Client: Which surface of the target, a tail protein from Pseudomonadaceae, does this nanobody cover?

The target sequence, possibly a single domain, is: MHASTSDKPLKVLTPVLAGSLRAFNDAARMLRRLEVRLNHFDPTGNRLTIDADSGRRLLQHRLVDGFTRSASAGSTKYTVQFMGVTLEWREAISYTRPEEWATTQH

The starting nanobody is: QVQLVETGGGLVQPGGSLRLSCTASGFTSTPVIEYWVRQAPGKGLEWLSGINPLWDLTSYARSVKGRFTISRDNAKNTLYLQMNSLQPDDTAVYFCVKDVFDRRLGKGFDYWGQGTQVTVSS

Structure prediction before any mutation:
Amino acid sequence: MHASTSDKPLKVLTPVLAGSLRAFNDAARMLRRLEVRLNHFDPTGNRLTIDADSGRRLLQHRLVDGFTRSASAGSTKYTVQFMGVTLEWREAISYTRPEEWATTQH
Amino acid sequence: QVQLVETGGGLVQPGGSLRLSCTASGFTSTPVIEYWVRQAPGKGLEWLSGINPLWDLTSYARSVKGRFTISRDNAKNTLYLQMNSLQPDDTAVYFCVKDVFDRRLGKGFDYWGQGTQVTVSS
């Protein structure tokens, strides 16, 4: 169309990154409206880290999909999908009496 | 009128430092996360850093972690990027990005500044 006027490099938005930032901001805005605290964010990796209380609340209200969980030394990592973004959080593993007091809080 | 103005770019020798500023005006909502991104000649956009102004939470891409520092001055409504140990491959146009929610349209928009050129050359 106007190729003769654009011999110099054009400012080109990479569709993948531009789309990822849009989706990332939309998810982050909704999480703020849901009073979810962010602990870390990684737009390149498409990940948000949230606090455990918020993660449990999102699961309880069925606001997220794709739940997974993995164990590591001293904690369990939870991962869900929310508005096209990966949310993660960790919960500590309790060392109190397992069957009776696994859910006991102080 | 919503405006984002980036300043502080220029020509610098390898190993040098620059501080970029992004002054915002006309914004009616608090952004959730504010970003710095760059575009090298002939390349796509690269995310560099972000800050959540509510909790002063910051994050950095691996390519700049340890060399660049994002910060805000809330009184001046200005976002900063302190760039140290600059190298020739840091040459790019640098943009700040802020989100705005439009209540009338019920949707969010990303606003980008015009960009500021940083050139690292011996």

Consultant: It covers a helical face bearing the target's Arg22, Asn25, Arg29 and Arg32, along with the adjoining loop and strand around Leu38 and Phe41. Numbering is sequential along each chain, with no antibody scheme. Every structure and outcome we discuss is computed, and none is measured.

Client: What comes of giving the binder isoleucine in place of Gly50 in CDR2 and glutamate in place of Gly108 in CDR3?

Consultant: That candidate ranks far worse than the start. Gly50 originally grazes the target's Phe41, and Gly108 its Arg22, Asp26 and Arg29. With both swaps, no reliable binding arrangement emerges. There may be too little room for larger side chains, but neither swap can be singled out.

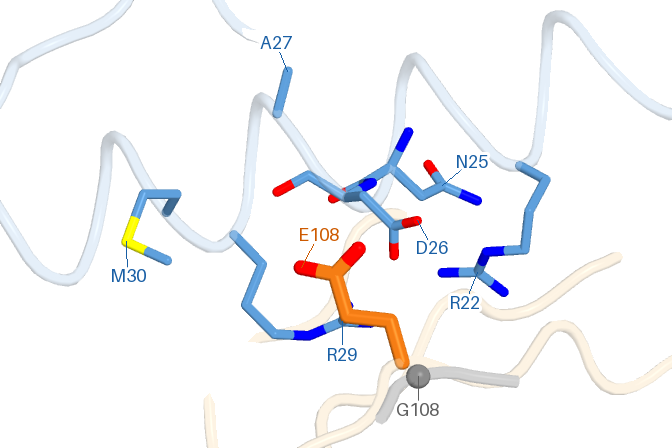
Glutamate (orange) in place of Gly108 (gray), laid onto the earlier pose, with target residues in blue, including Arg22, Asp26 and Arg29. In every panel, a dashed line is a polar contact in that particular model; the text follows the consensus of the predictions, so the two can differ.

Client: And phenylalanine in place of Val32, in CDR1?

Consultant: It underperforms the start in silico. Valine rests against the target's Ala28 and Arg29. The ring keeps both and reaches Arg32, while the binder's Trp55 adds contact with Arg32 and Leu38. These gains don't explain the decline.

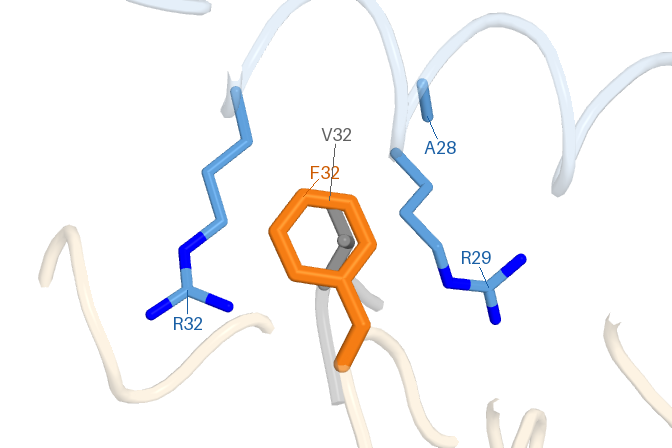
Phenylalanine in place of Val32, with the target's Ala28, Arg29 and Arg32.

Client: How about arginine in place of Lys107, in CDR3?

Consultant: The ranking hardly moves, so the start remains the running best. The positive charge is preserved, and neither side chain keeps up any contact with the target.

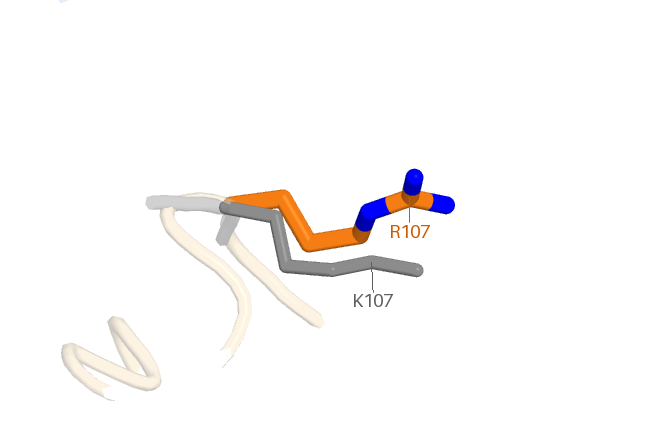
Arginine in place of Lys107, with no target residue close enough to draw.

Client: What does aspartate in place of Val32 do?

Consultant: It ranks better and becomes the running best. Valine's packing against the target's Ala28 and Arg29 disappears, and aspartate finds no lasting partner. The binder repositions: Ile33 trades the target's Phe41 for Asn25, Asn52 meets Phe41, Leu54 meets Arg29, and Tyr35 lets go of Asn25. A negative charge may suit this arginine-rich area more than valine or phenylalanine does, though the new pose could also be responsible.

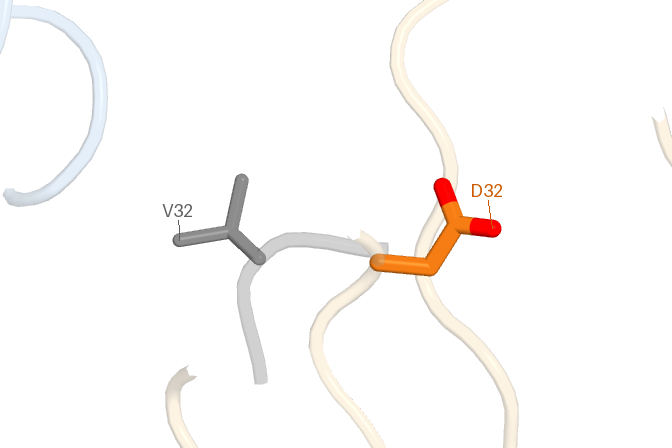
Aspartate in place of Val32, the old binder laid onto the new pose, with no target residue near enough to show.

Client: What about phenylalanine in place of Ile33 in CDR1, together with arginine in place of Lys107?

Consultant: This candidate is about level with the running best and is not kept. Isoleucine touches the target's Asn25, and the ring extends to Ala28 and Arg29. The binder's Asp32 gains a salt bridge to Arg29, and its Tyr35 a hydrogen bond to Asn25. However, the previously free position 107 now puts positive charge near the target's Arg22, and the binder's Leu54 and Asp99 lose contacts. Gains and losses may cancel.

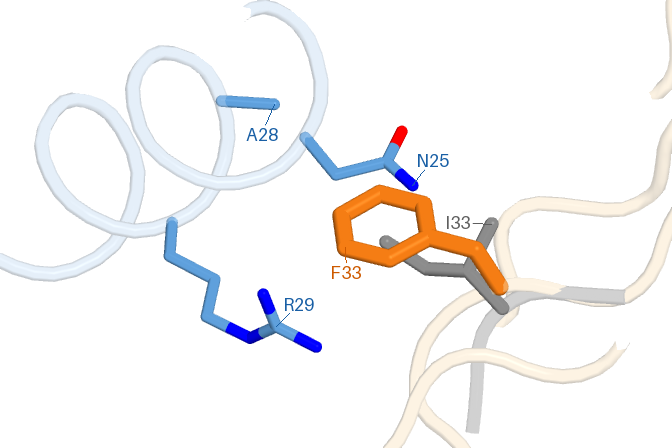
Phenylalanine in place of Ile33, the old binder laid onto the new pose, with the target's Asn25, Ala28 and Arg29.

Client: And glycine in place of Leu54, in CDR2?

Consultant: That ranks worse. Leucine lies against the target's Arg29 and Arg32, with a backbone hydrogen bond to the latter, whereas glycine only brushes Arg32. The binder's Trp55 also loses the target's Arg37, although Asp32 gains a salt bridge to Arg29. Arginine's carbon chain offers a surface for nonpolar packing, which leucine probably exploits.

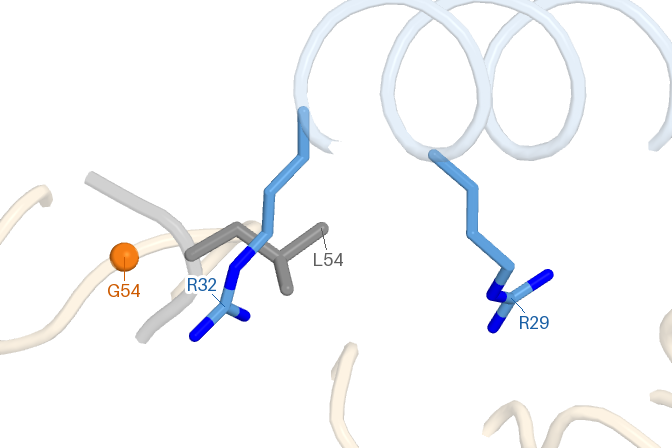
Glycine in place of Leu54, with the target's Arg29 and Arg32.

Client: How does aspartate in place of Gly108 fare?

Consultant: It underperforms heavily in silico. Glycine's backbone hydrogen-bonds to the target's Arg22, and with aspartate the binder cannot be placed with any certainty. Both candidates with an acid here fall far behind, perhaps through crowding or repulsion from the target's Asp26.

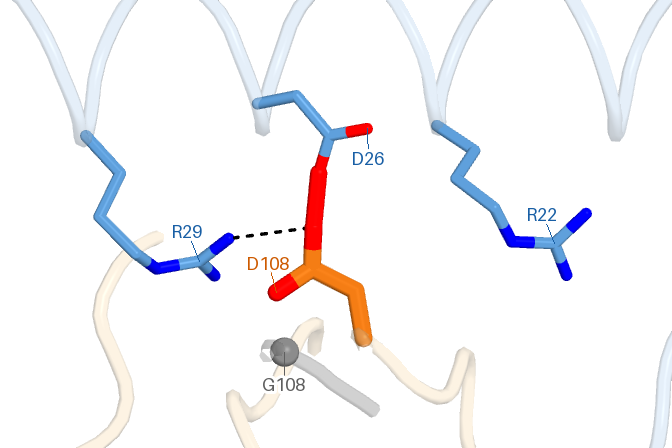
Aspartate in place of Gly108, with the target's Arg22, Asp26 and Arg29.

Client: What happens with glutamate in place of Trp55, in CDR2?

Consultant: The candidate ranks far worse. Tryptophan spreads across the target's Ala28, Leu31, Arg32, Arg37 and Leu38 and hydrogen-bonds to the backbone of Val36. Glutamate yields no dependable pose. Despite the arginines, this patch seems to need a broad nonpolar surface that a carboxylate cannot supply.

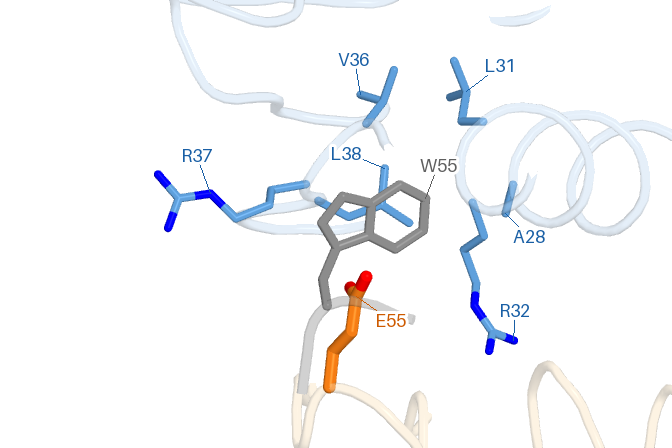
Glutamate in place of Trp55, with target residues including Leu31, Arg32 and Leu38.

Client: And leucine in place of Pro53, in the same loop?

Consultant: It outperforms the running best in silico and is carried forward with Asp32. Neither proline nor leucine touches the target consistently. Elsewhere, the binder's Asp32 gains a salt bridge to the target's Arg29, and Trp55 loses contact with Arg37. Removing proline's backbone constraint may let the loop settle differently, but the contacts don't establish a cause.

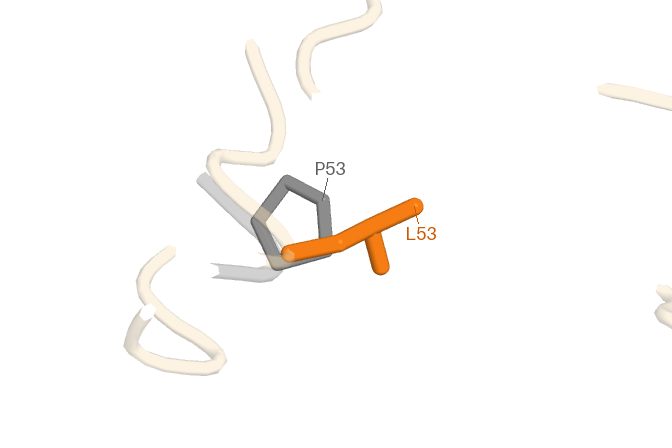
Leucine in place of Pro53, with no target residue close enough to draw.

Client: What about tyrosine in place of Trp55?

Consultant: The two rank about the same, and tryptophan stays. Tyrosine keeps the packing on the target's Ala28, Arg32 and Leu38 but loses Leu31, and it hydrogen-bonds to the backbones of Ala28 and Arg32 instead of Val36. The binder's Leu57 also picks up the target's His40. Another aromatic ring with a hydrogen-bond donor can apparently do this job.

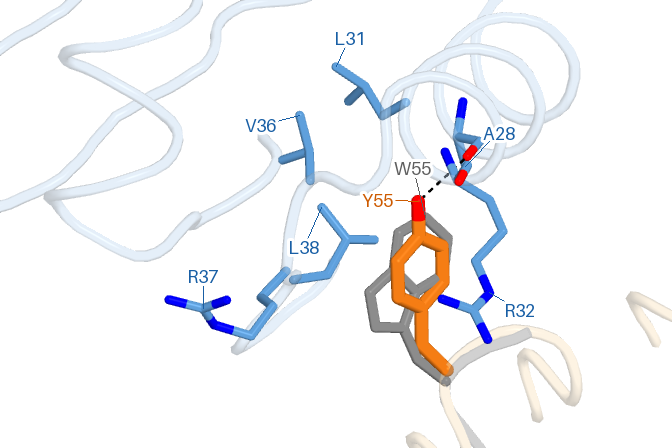
Tyrosine in place of Trp55, with target residues including Ala28, Arg32 and Val36.

Client: With Leu53 present, what comes of phenylalanine in place of Ile33 plus arginine in place of Lys107?

Consultant: Now the pair ranks better, and both swaps join the running best. The ring again extends isoleucine's contact with the target's Asn25 to Ala28 and Arg29. The binder's Asp32 packs against Arg29, and its Tyr35 regains packing and a hydrogen bond with Asn25. Where lysine had no partner, Arg107 lightly touches the target's Asp26. The absence of its earlier close approach to Arg22 may explain the different result, but neither swap can take the credit alone.

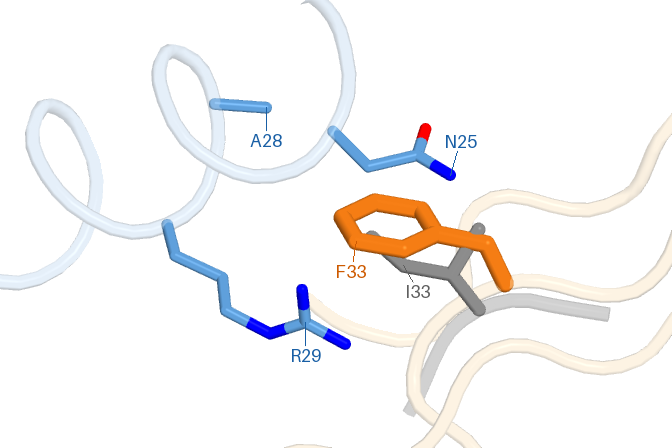
Phenylalanine in place of Ile33, with the target's Asn25, Ala28 and Arg29.

Client: How does isoleucine in place of Asp99, in CDR3, compare?

Consultant: It ranks far worse. Aspartate hydrogen-bonds to the target's Asn25 and holds Arg29 through a salt bridge and a backbone hydrogen bond. Isoleucine offers only packing, against Leu21 and Asn25. The binder's Phe33 and Phe101 also lose the target's Arg29 and Arg33, respectively, while Val37 gains Leu17. Nonpolar contact seems a poor substitute for this polar network.

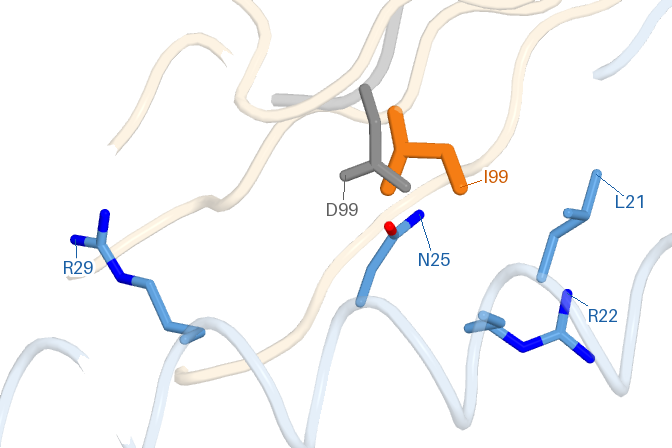
Isoleucine in place of Asp99, with the target's Leu21, Arg22, Asn25 and Arg29.

Client: And phenylalanine in place of Tyr35 in CDR1, with phenylalanine in place of Ser59 in CDR2?

Consultant: Together they underperform in silico. The binder shifts, and position 35 keeps the target's Leu21 but exchanges Asn25 for Phe41. Serine's hydrogen bonds to the target's His40 and the backbone of Phe41 give way to ring packing across Phe41, Asp42 and Pro43. Each swap removes a bonding hydroxyl, so this candidate alone cannot say which matters.

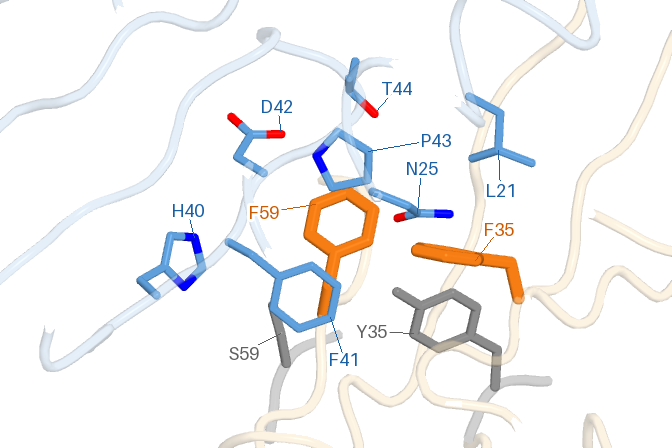
Phenylalanine in place of both Tyr35 and Ser59, with target residues including Leu21, Asn25, His40 and Phe41.

Client: What does phenylalanine in place of Tyr35 do by itself?

Consultant: It roughly ties with the running best, which keeps tyrosine. The ring still meets the target's Leu21, and losing the packing and hydrogen bond with Asn25 costs little. That suggests the previous decline comes from replacing Ser59, alone or in combination.

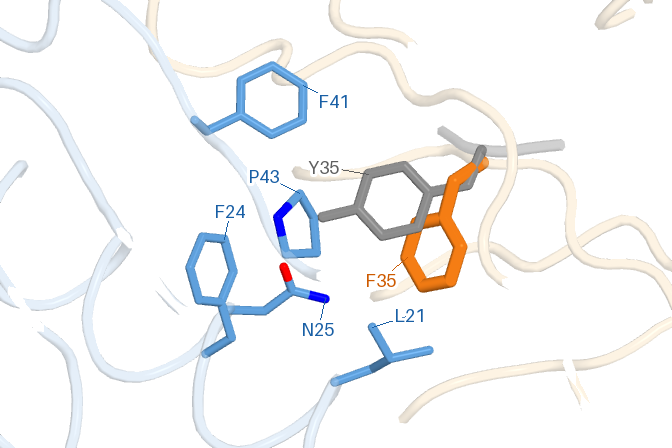
Phenylalanine in place of Tyr35, with target residues including Leu21, Asn25 and Phe41.

Client: How about glycine in place of Trp55?

Consultant: This one underperforms in silico by a wide margin. Tryptophan's packing on the target's Ala28, Leu31, Arg32 and Leu38 vanishes, as does its bond to the Val36 backbone, and glycine holds nothing in return. The pose moves, with the binder's Asn52 and Leu54 losing contacts, Phe33 changing partners, and Asp32 gaining a salt bridge to the target's Arg32. The large ring probably anchors this loop.

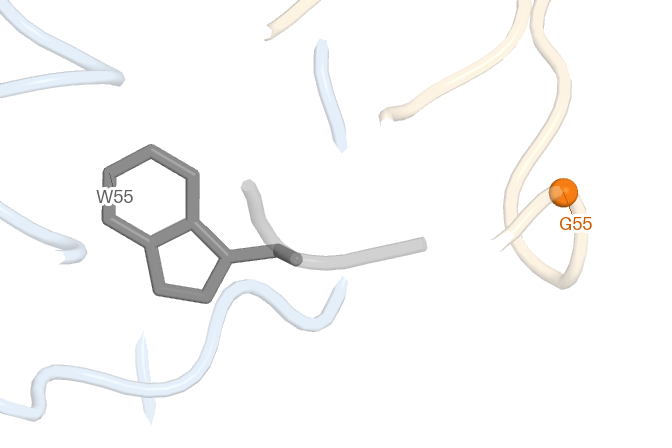
Glycine in place of Trp55, the old binder laid onto the new pose, with no target residue near enough to show.

Client: And arginine in place of Asp99 with threonine in place of Phe101, both in CDR3?

Consultant: The pair ranks far worse. Aspartate engages the target's Asn25 and Arg29, and phenylalanine lies against Arg29 and Arg33. After the swaps, no credible pose is found. Charge repulsion from Arg29 and loss of the ring are both plausible causes, and they cannot be separated here.

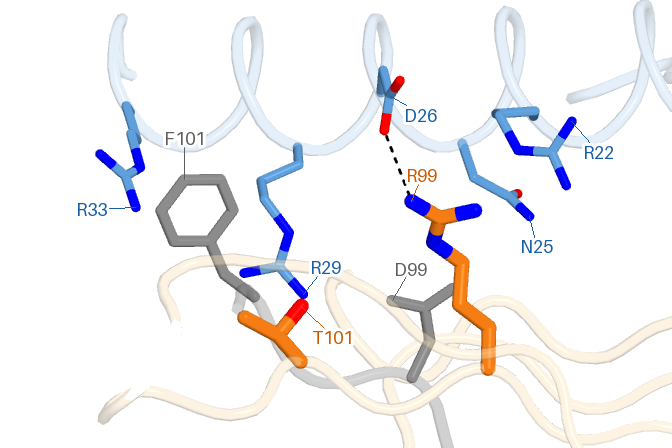
Arginine in place of Asp99 and threonine in place of Phe101, with target residues including Asn25, Arg29 and Arg33.

Client: Which design is best overall?

Consultant: It carries aspartate in place of Val32, phenylalanine in place of Ile33, leucine in place of Pro53 and arginine in place of Lys107. It ranks far better than the start, and its interface is predicted with confidence.

Its sequence is: QVQLVETGGGLVQPGGSLRLSCTASGFTSTPDFEYWVRQAPGKGLEWLSGINLLWDLTSYARSVKGRFTISRDNAKNTLYLQMNSLQPDDTAVYFCVKDVFDRRLGRGFDYWGQGTQVTVSS

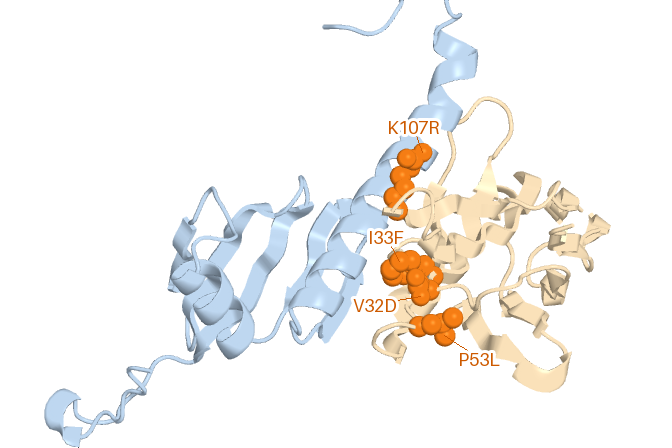
The whole final complex, target pale blue and binder pale orange, with side chains that differ from the start as orange spheres.

Client: So what does this target want from a binder?

Consultant: The predictions favor surrounding the target's Arg29 with acids at binder positions 32 and 99 and with nonpolar packing from Phe33, Leu54 and Phe101. They favor a large aromatic at 55, tryptophan or tyrosine, where the target's helix meets its loop. Position 35 accepts tyrosine or phenylalanine against the target's Leu21, while 59 probably prefers a small hydrogen-bonding side chain beside His40 and Phe41. Leucine is favored over proline at 53, apparently indirectly. The binder's Asp110 pairs with the target's Arg22, and Leu45, Trp47, Leu57 and Trp112 add packing, though no swap tests these.

The predictions argue against glycine at 54 or 55, phenylalanine at 32, and isoleucine at 99. They also disfavor acids at 55 and 108, so even on this arginine-rich surface, the value of a negative charge depends on exactly where it sits.